# Substitutions in a minibinder against a cyclic nucleotide-binding domain protein

The target is a cyclic nucleotide-binding domain protein from Burkholderiales.

Target sequence: MIVVDGGKGEILLHQGIHEMEQYFILDGILKRVVTNQQAKEMILRFADERDMETSYAAWRLKTPTPYSIVCVSKARVAKLPLQQWAAFMDKHPKLKHAFEYEVMRLMSEIMAHTITLHLLDAPGRVHRFLRKHPDLYDRMPKKELATYLNISPRP

Starting binder sequence: MMEELLKSYEKEIKKLEKRNPKVAKMIREFLEELKEEYKKGGEGSKEDILFLILFIIKMLAKYGGDPEKIKKLREIYEEIKKKLR

Backbone model:
Amino acid sequence: MIVVDGGKGEILLHQGIHEMEQYFILDGILKRVVTNQQAKEMILRFADERDMETSYAAWRLKTPTPYSIVCVSKARVAKLPLQQWAAFMDKHPKLKHAFEYEVMRLMSEIMAHTITLHLLDAPGRVHRFLRKHPDLYDRMPKKELATYLNISPRP
Amino acid sequence: MMEELLKSYEKEIKKLEKRNPKVAKMIREFLEELKEEYKKGGEGSKEDILFLILFIIKMLAKYGGDPEKIKKLREIYEEIKKKLR
């Protein structure tokens, strides 16, 4: 396991690769980003010092990671290959169960977010974000938040 | 050093028990696994010890709610990592 520092905008994991890693955020904010062929971006989630980040589902399915992991701010992360993390978890079955539950909970939160993009108006999406992530709102560049909430940065 | 870490985790787990007893119980089980790995004391255990510490910190950070105390626990992790090299 190694500790790395990433600069704002630095890509820690490139969409489409098979060499996937487990990340533990020690300081800063990351985003999970999907980009299409026209360079249009969608932000699936933010992660901060309370979070882990991973492409575990893609790794288990033996598919390339469907998203990039990118630094929103300067960030410090501990990281290791998913194969090594999985080998560790196999020795600690209760921890593996807890980790897989957290992965499923994260996927459910991303689904709920996607649903709000269709069911809520812009004020509703902002109010939900403030309710869910009050500490993160003040730390987030407004452009990144606008992209995540699908809100025009210019009225 | 390990004793300081274990005491800090127990303090945070005790606070969590009132709000989330299931998660607190789960984290205590990880703490017992950490104690067992530390007792083994072999070279193969150093990496597992670091992974256990880091996972417990993340679970406490996610469910425990006090960012300043979680930052302190990360600092203790960094010190333990240095000494396990």

Every structure and outcome here is a computed prediction, and none has been confirmed by experiment.

## L to N at position 54, F to W at position 55, E to K at position 78

What follows when the binder's helix 3 gains an amide and a larger ring, and a charge on helix 4 is reversed?

Result: Predicted binding is greatly reduced. The binder's N54 loses the leucine's packing on target M1 and F24. Its W55 keeps target M52 and L95 and adds F24, but leaves W85, A98 and F99. Position 78 had little contact to lose. Weaker hydrophobic packing is a likely cause, though no substitution is isolated. The starting design remains the incumbent, the best so far.

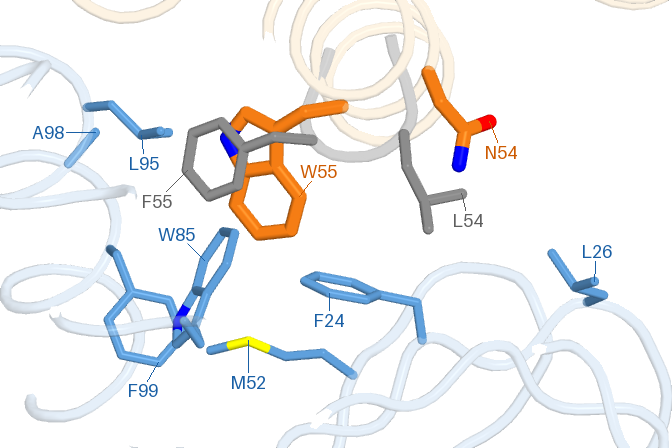
F to W at position 55 and L to N at position 54 near target F24, M52 and L95, with old side chains gray, new ones orange and target residues blue. Here and below, any dashes link polar atoms that lie close in one sampled model; the description keeps to bonds found in a majority of the models.

## F to V at position 30

How does a small branched side chain compare with an aromatic ring on helix 2?

Result: Predicted binding is improved. The binder's F30 lay against target K94, L95 and A98, whereas V30 touches only L95. Binder E33 loses its hydrogen bond to target H92, but binder M26 gains target H97 and Y101, and binder K22 also reaches Y101. Removing bulk may let helix 2 settle better along the target. This mutant becomes the incumbent.

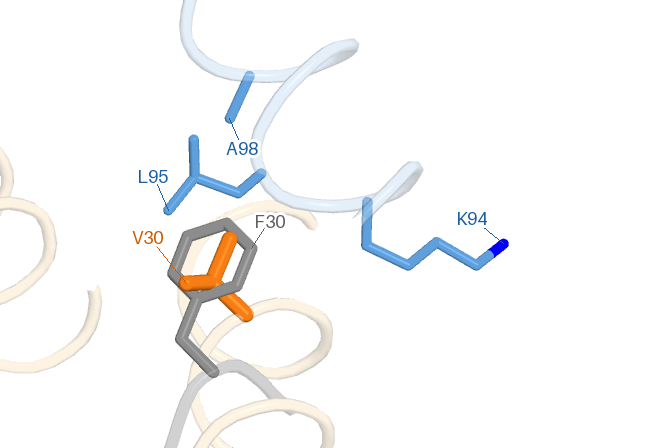
F to V at position 30, beside target K94, L95 and A98.

## D to F at position 48, K to Y at position 58

What happens when two charged residues on helix 3 become aromatic?

Result: The pair improves predicted binding. Binder position 48 gives up a salt bridge to target K91 and a hydrogen bond to H92, while extending its packing from F88 to the similarly hydrophobic L80 and W85. Binder Y58 still rests on target F24, D51 and M52, but trades the lysine's hydrogen bonds to the target backbone for bonds to E102 and R105. Tyrosine's ring and hydroxyl plausibly suit this partly nonpolar, partly charged patch. Either substitution could supply the gain, and both are carried forward.

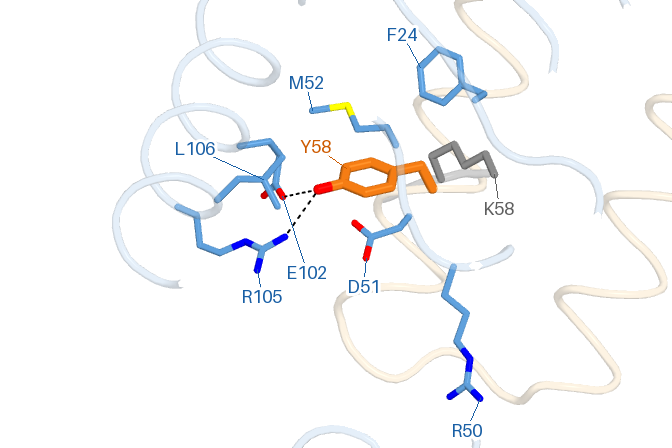
K to Y at position 58, among target F24, D51, M52, E102 and R105.

## F to M at position 51, Y to H at position 58, A to E at position 61

How does helix 3 fare with a flexible chain, a smaller ring and an added acid?

Result: Predicted binding is reduced. Binder M51 lacks the phenylalanine's contacts with target A78 and K79. Binder H58 keeps the hydrogen bond to target E102 and adds one to the R50 backbone, but loses R105. A new salt bridge from binder E61 to target R50 does not rescue the combination, which is set aside.

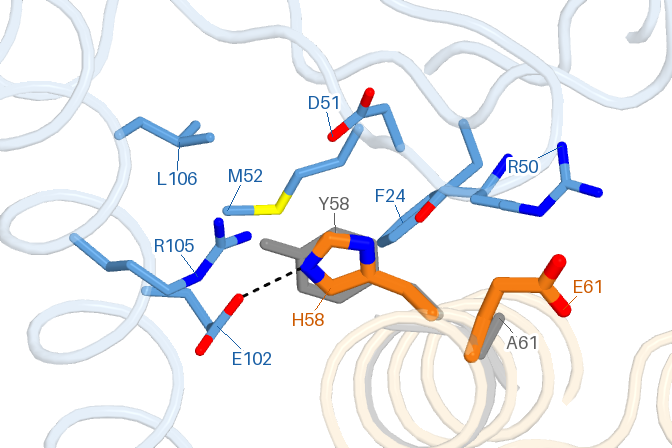
Y to H at position 58 and A to E at position 61, near target R50, D51, E102 and R105.

## F to Y at position 51, L to F at position 52

What is the effect of enlarging two neighbours on helix 3?

Result: This mutant has reduced predicted binding. Binder Y51 leaves target Q22, F24, A78 and K79 and picks up F88. Binder F52 adds target H92 to the leucine's contacts with F88 and L95. The extra bulk may draw position 51 away from the target's strands. The incumbent stays.

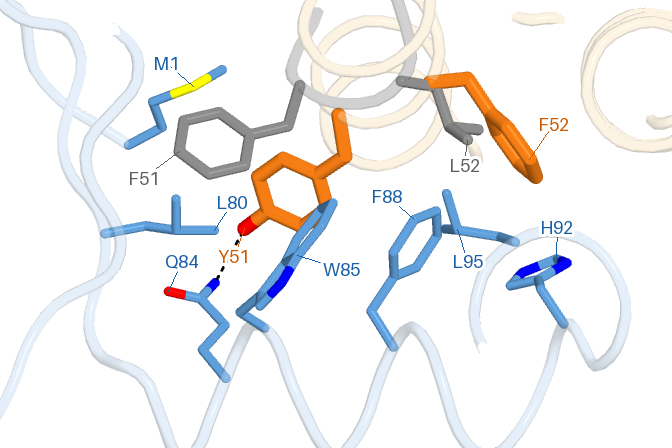
F to Y at position 51 and L to F at position 52, with target L80, W85, F88 and H92.

## F to Y at position 51, R to H at position 74

What if that tyrosine comes with a shorter side chain on helix 4?

Result: Predicted binding is again reduced. Binder Y51 forms a hydrogen bond to the backbone of target Q22 but loses A78 and K79. Binder H74 still touches target L26, without the arginine's bonds to the I25 and E49 backbone. Either loss could matter, and neither substitution is kept.

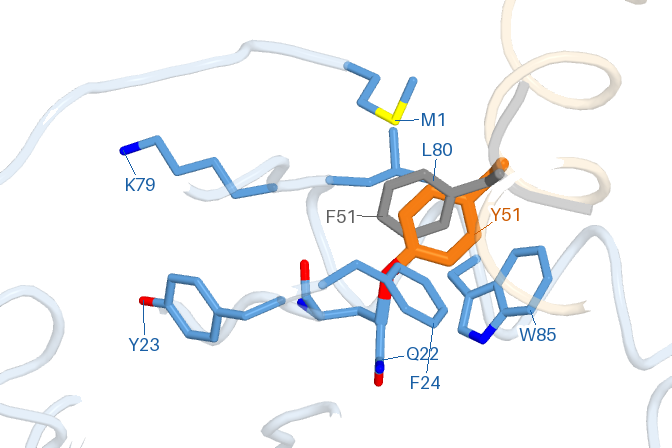
F to Y at position 51, beside target M1, Q22, F24, L80 and W85.

## F to Y at position 51

What does the added hydroxyl do on its own?

Result: It reduces predicted binding. Binder Y51 bonds to the backbone of target K79 and L80, but no longer lies against Q22 or A78. A hydroxyl must shed water and find room in this largely nonpolar pocket, which may cost more than its hydrogen bonds repay. The incumbent keeps F51.

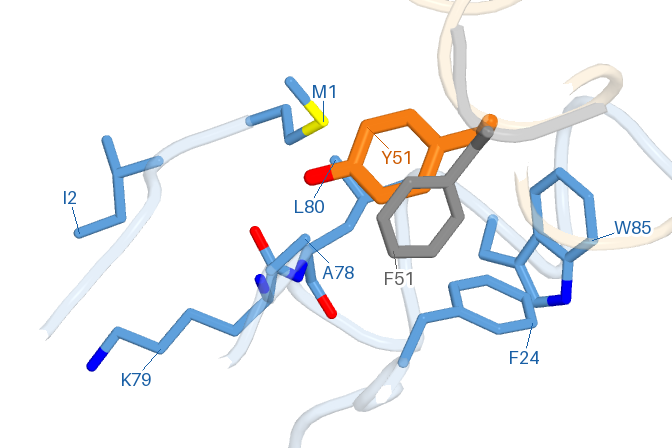
F to Y at position 51, with target F24, A78, K79, L80 and W85.

## E to D at position 29, E to I at position 33, E to R at position 47

What comes of replacing three glutamates across helices 2 and 3?

Result: Together they improve predicted binding. Binder I33 gives up hydrogen bonds to the backbone of target K94 and L95 and sits against H92 and L95, bringing a nonpolar side chain to a leucine. Binder R47 loses a backbone bond to target M1 but still touches it, and reaches L80 and forms a hydrogen bond to Q84. The binder's shorter D29 stays against target K94 without the salt bridge. Better packing may outweigh the lost polar bonds, but the credit cannot be divided. All three enter the incumbent.

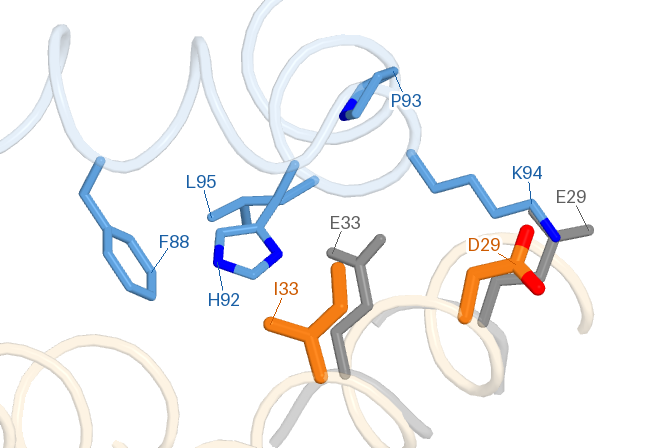
E to I at position 33 and E to D at position 29, near target H92, K94 and L95.

## L to F at position 52

How does a ring compare with this helix 3 leucine when nothing else changes?

Result: Predicted binding is sharply reduced. Binder F52 meets target F88 and L95 just as leucine did, so its own contacts do not explain the drop. Binder R47 loses its packing on target M1 and L80, which suggests that the ring may displace the helix. Leucine is retained.

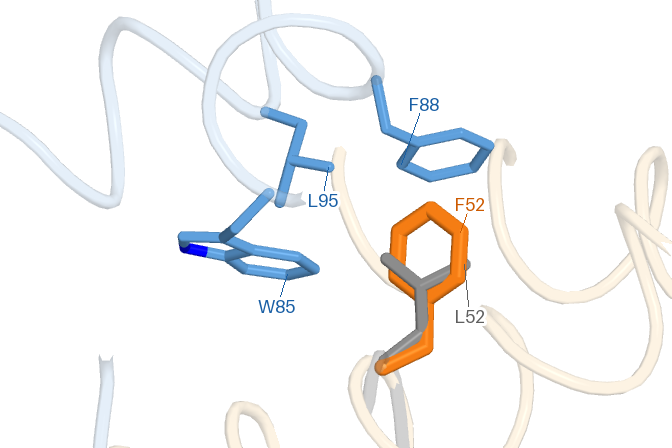
L to F at position 52, beside target W85, F88 and L95.

## F to Y at position 51, G to D at position 65, R to H at position 74

How do the tyrosine and histidine behave in this incumbent, alongside an aspartate in a loop?

Result: The combination reduces predicted binding. Binder Y51 bonds to the backbone of target Q22, A78, K79 and L80, while binder H74 loses the arginine's hold on target I25 and E49. Position 65 has no lasting target contact before or after. Added hydrogen bonds do not ensure a gain, and the incumbent stands.

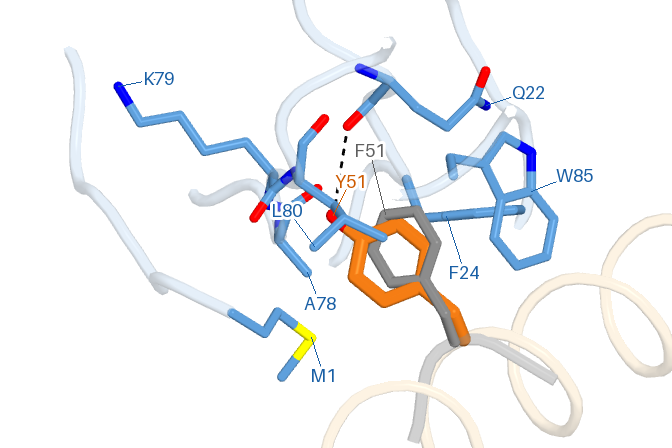
F to Y at position 51, among target Q22, A78, K79 and L80.

## L to E at position 54, Y to A at position 58

What happens with an acid and a methyl group in the middle of helix 3?

Result: Predicted binding is greatly reduced. In the incumbent, L54 covers target F24 and L26, while its Y58 lies on target F24, D51 and M52 and bonds to E102 and R105. The mutant cannot be placed reliably on the target, so its contacts are unknown. Putting a charge on a nonpolar patch and removing the ring could each contribute. Both substitutions are dropped.

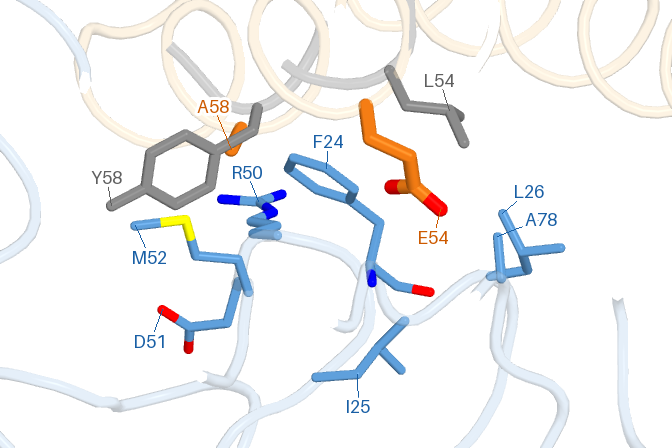
Y to A at position 58 and L to E at position 54, laid onto the incumbent's pose near target F24, L26, D51 and M52.

## R to H at position 74

What does histidine alone do at this site on helix 4?

Result: Predicted binding is reduced. Binder R74 donates hydrogen bonds to the backbone of target I25 and E49, whereas the histidine only grazes target I25 and L26. It is probably too short to make those bonds, which it also lacks in the earlier mutants. Arginine stays.

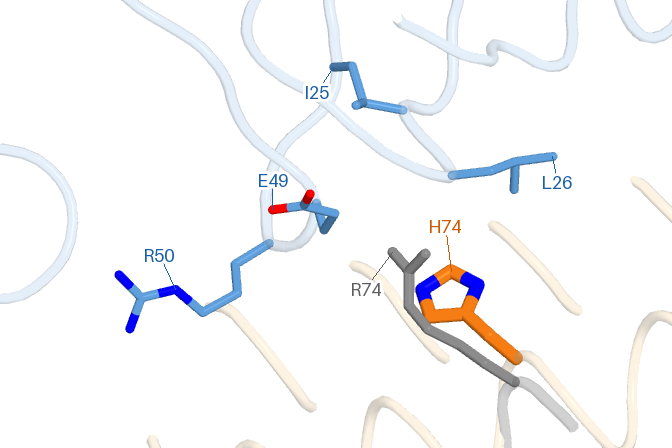
R to H at position 74, near target I25, L26 and E49.

## E to P at position 37, E to D at position 78, K to R at position 81

What follows from a proline in helix 2 and two charge-preserving substitutions in helix 4?

Result: A large reduction in predicted binding follows. Binder P37 loses contact with target F88, binder D78 loses the salt bridge to target R76, and binder R81 touches target V3 instead of M1. Proline may also distort its helix, although its share is not isolated. The incumbent is retained.

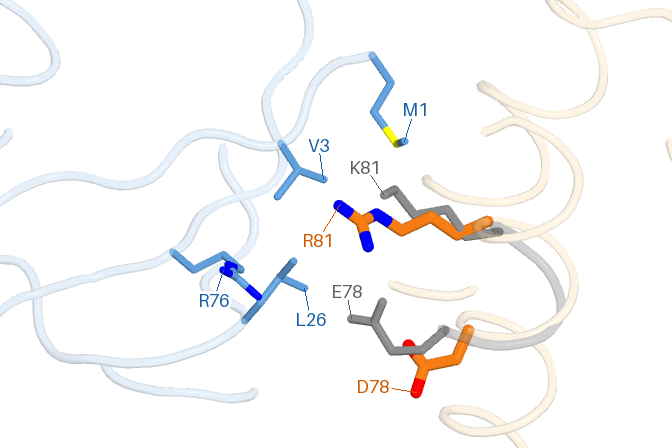
K to R at position 81 and E to D at position 78, with target M1, V3 and R76.

## L to E at position 52

How does a charged side chain fare in place of this helix 3 leucine?

Result: Glutamate reduces predicted binding. Binder E52 keeps target F88 but loses L95, and a carboxylate is probably a poor match for these nonpolar residues. Taken with the phenylalanine mutants, this suggests that both size and hydrophobicity matter. The incumbent keeps L52.

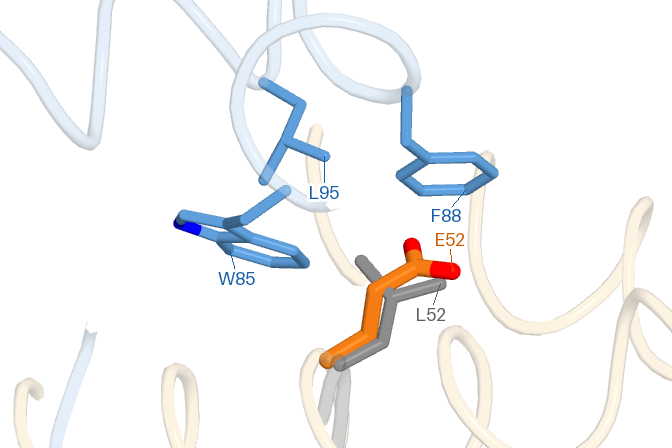
L to E at position 52, next to target W85, F88 and L95.

## M to E at position 26

What does an acid do in place of this helix 2 methionine?

Result: Predicted binding is reduced. Binder M26 nestles against target H97, A98 and Y101, while the glutamate merely brushes H97 and A98. A flexible nonpolar chain likely fits among those rings better than a charge that prefers water. Methionine remains.

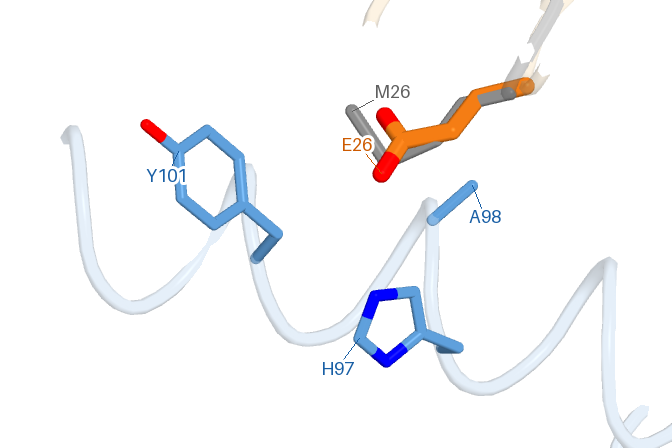
M to E at position 26, beside target H97, A98 and Y101.

## F to V at position 48, Y to R at position 58, E to S at position 78

What happens when helix 3 exchanges two rings for valine and arginine, and helix 4 takes a serine?

Result: The three together reduce predicted binding. Binder V48 keeps target F88 but loses L80. Binder R58 retains the tyrosine's packing partners and forms salt bridges with target D51 and E102, but has no hydrogen bond to R105. Binder S78 loses the salt bridge to target R76. Any of these losses could contribute, and the incumbent stays.

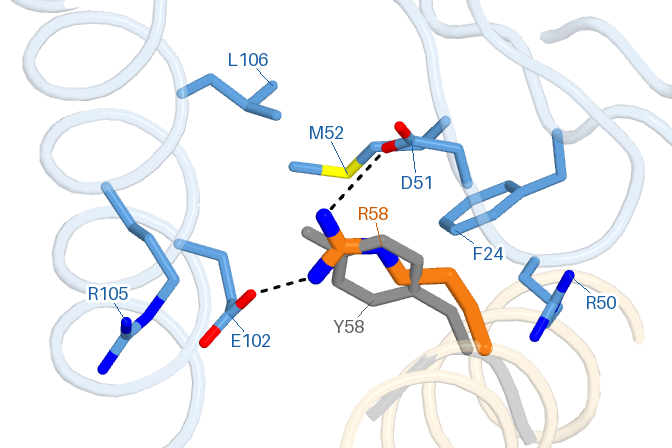
Y to R at position 58, among target F24, D51, M52, E102 and R105.

## What this target wants from a binder

The best design carries F to V at position 30, D to F at position 48, K to Y at position 58, E to D at position 29, E to I at position 33 and E to R at position 47. Its predicted binding is greatly improved over the start, and its interface is modelled with confidence.

Final binder sequence: MMEELLKSYEKEIKKLEKRNPKVAKMIRDVLEILKEEYKKGGEGSKRFILFLILFIIYMLAKYGGDPEKIKKLREIYEEIKKKLR

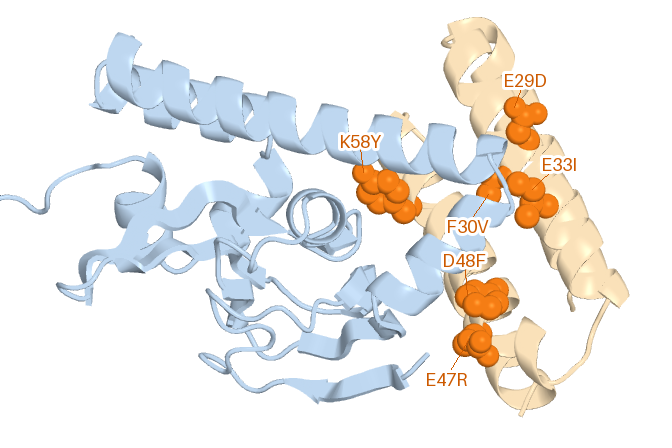
The whole final complex, with the target pale blue, the binder pale orange and side chains that differ from the start as orange spheres.

The predictions favor a closely fitted hydrophobic face on the binder's helix 3. Single substitutions support phenylalanine at 51, in the pocket around target F24, L80 and W85, and leucine at 52, against target F88 and L95. The binder's R47, F48, L54, F55 and Y58 extend this face, with the tyrosine also bonding to target E102 and R105, though their support comes only from combined substitutions.

On helix 2, the predictions favor methionine at 26 and the small valine at 30, with isoleucine at 33 as part of a favorable group. On helix 4, they favor arginine at 74, long enough to reach the target backbone, and possibly glutamate at 78 opposite target R76.

They disfavor a hydroxyl on the ring at 51, a ring or an acid at 52, an acid at 26 and histidine at 74. Combinations that make position 54 polar or put proline at 37 fare especially poorly. Overall, the predictions favor keeping snug nonpolar packing over adding hydrogen bonds or salt bridges at its expense.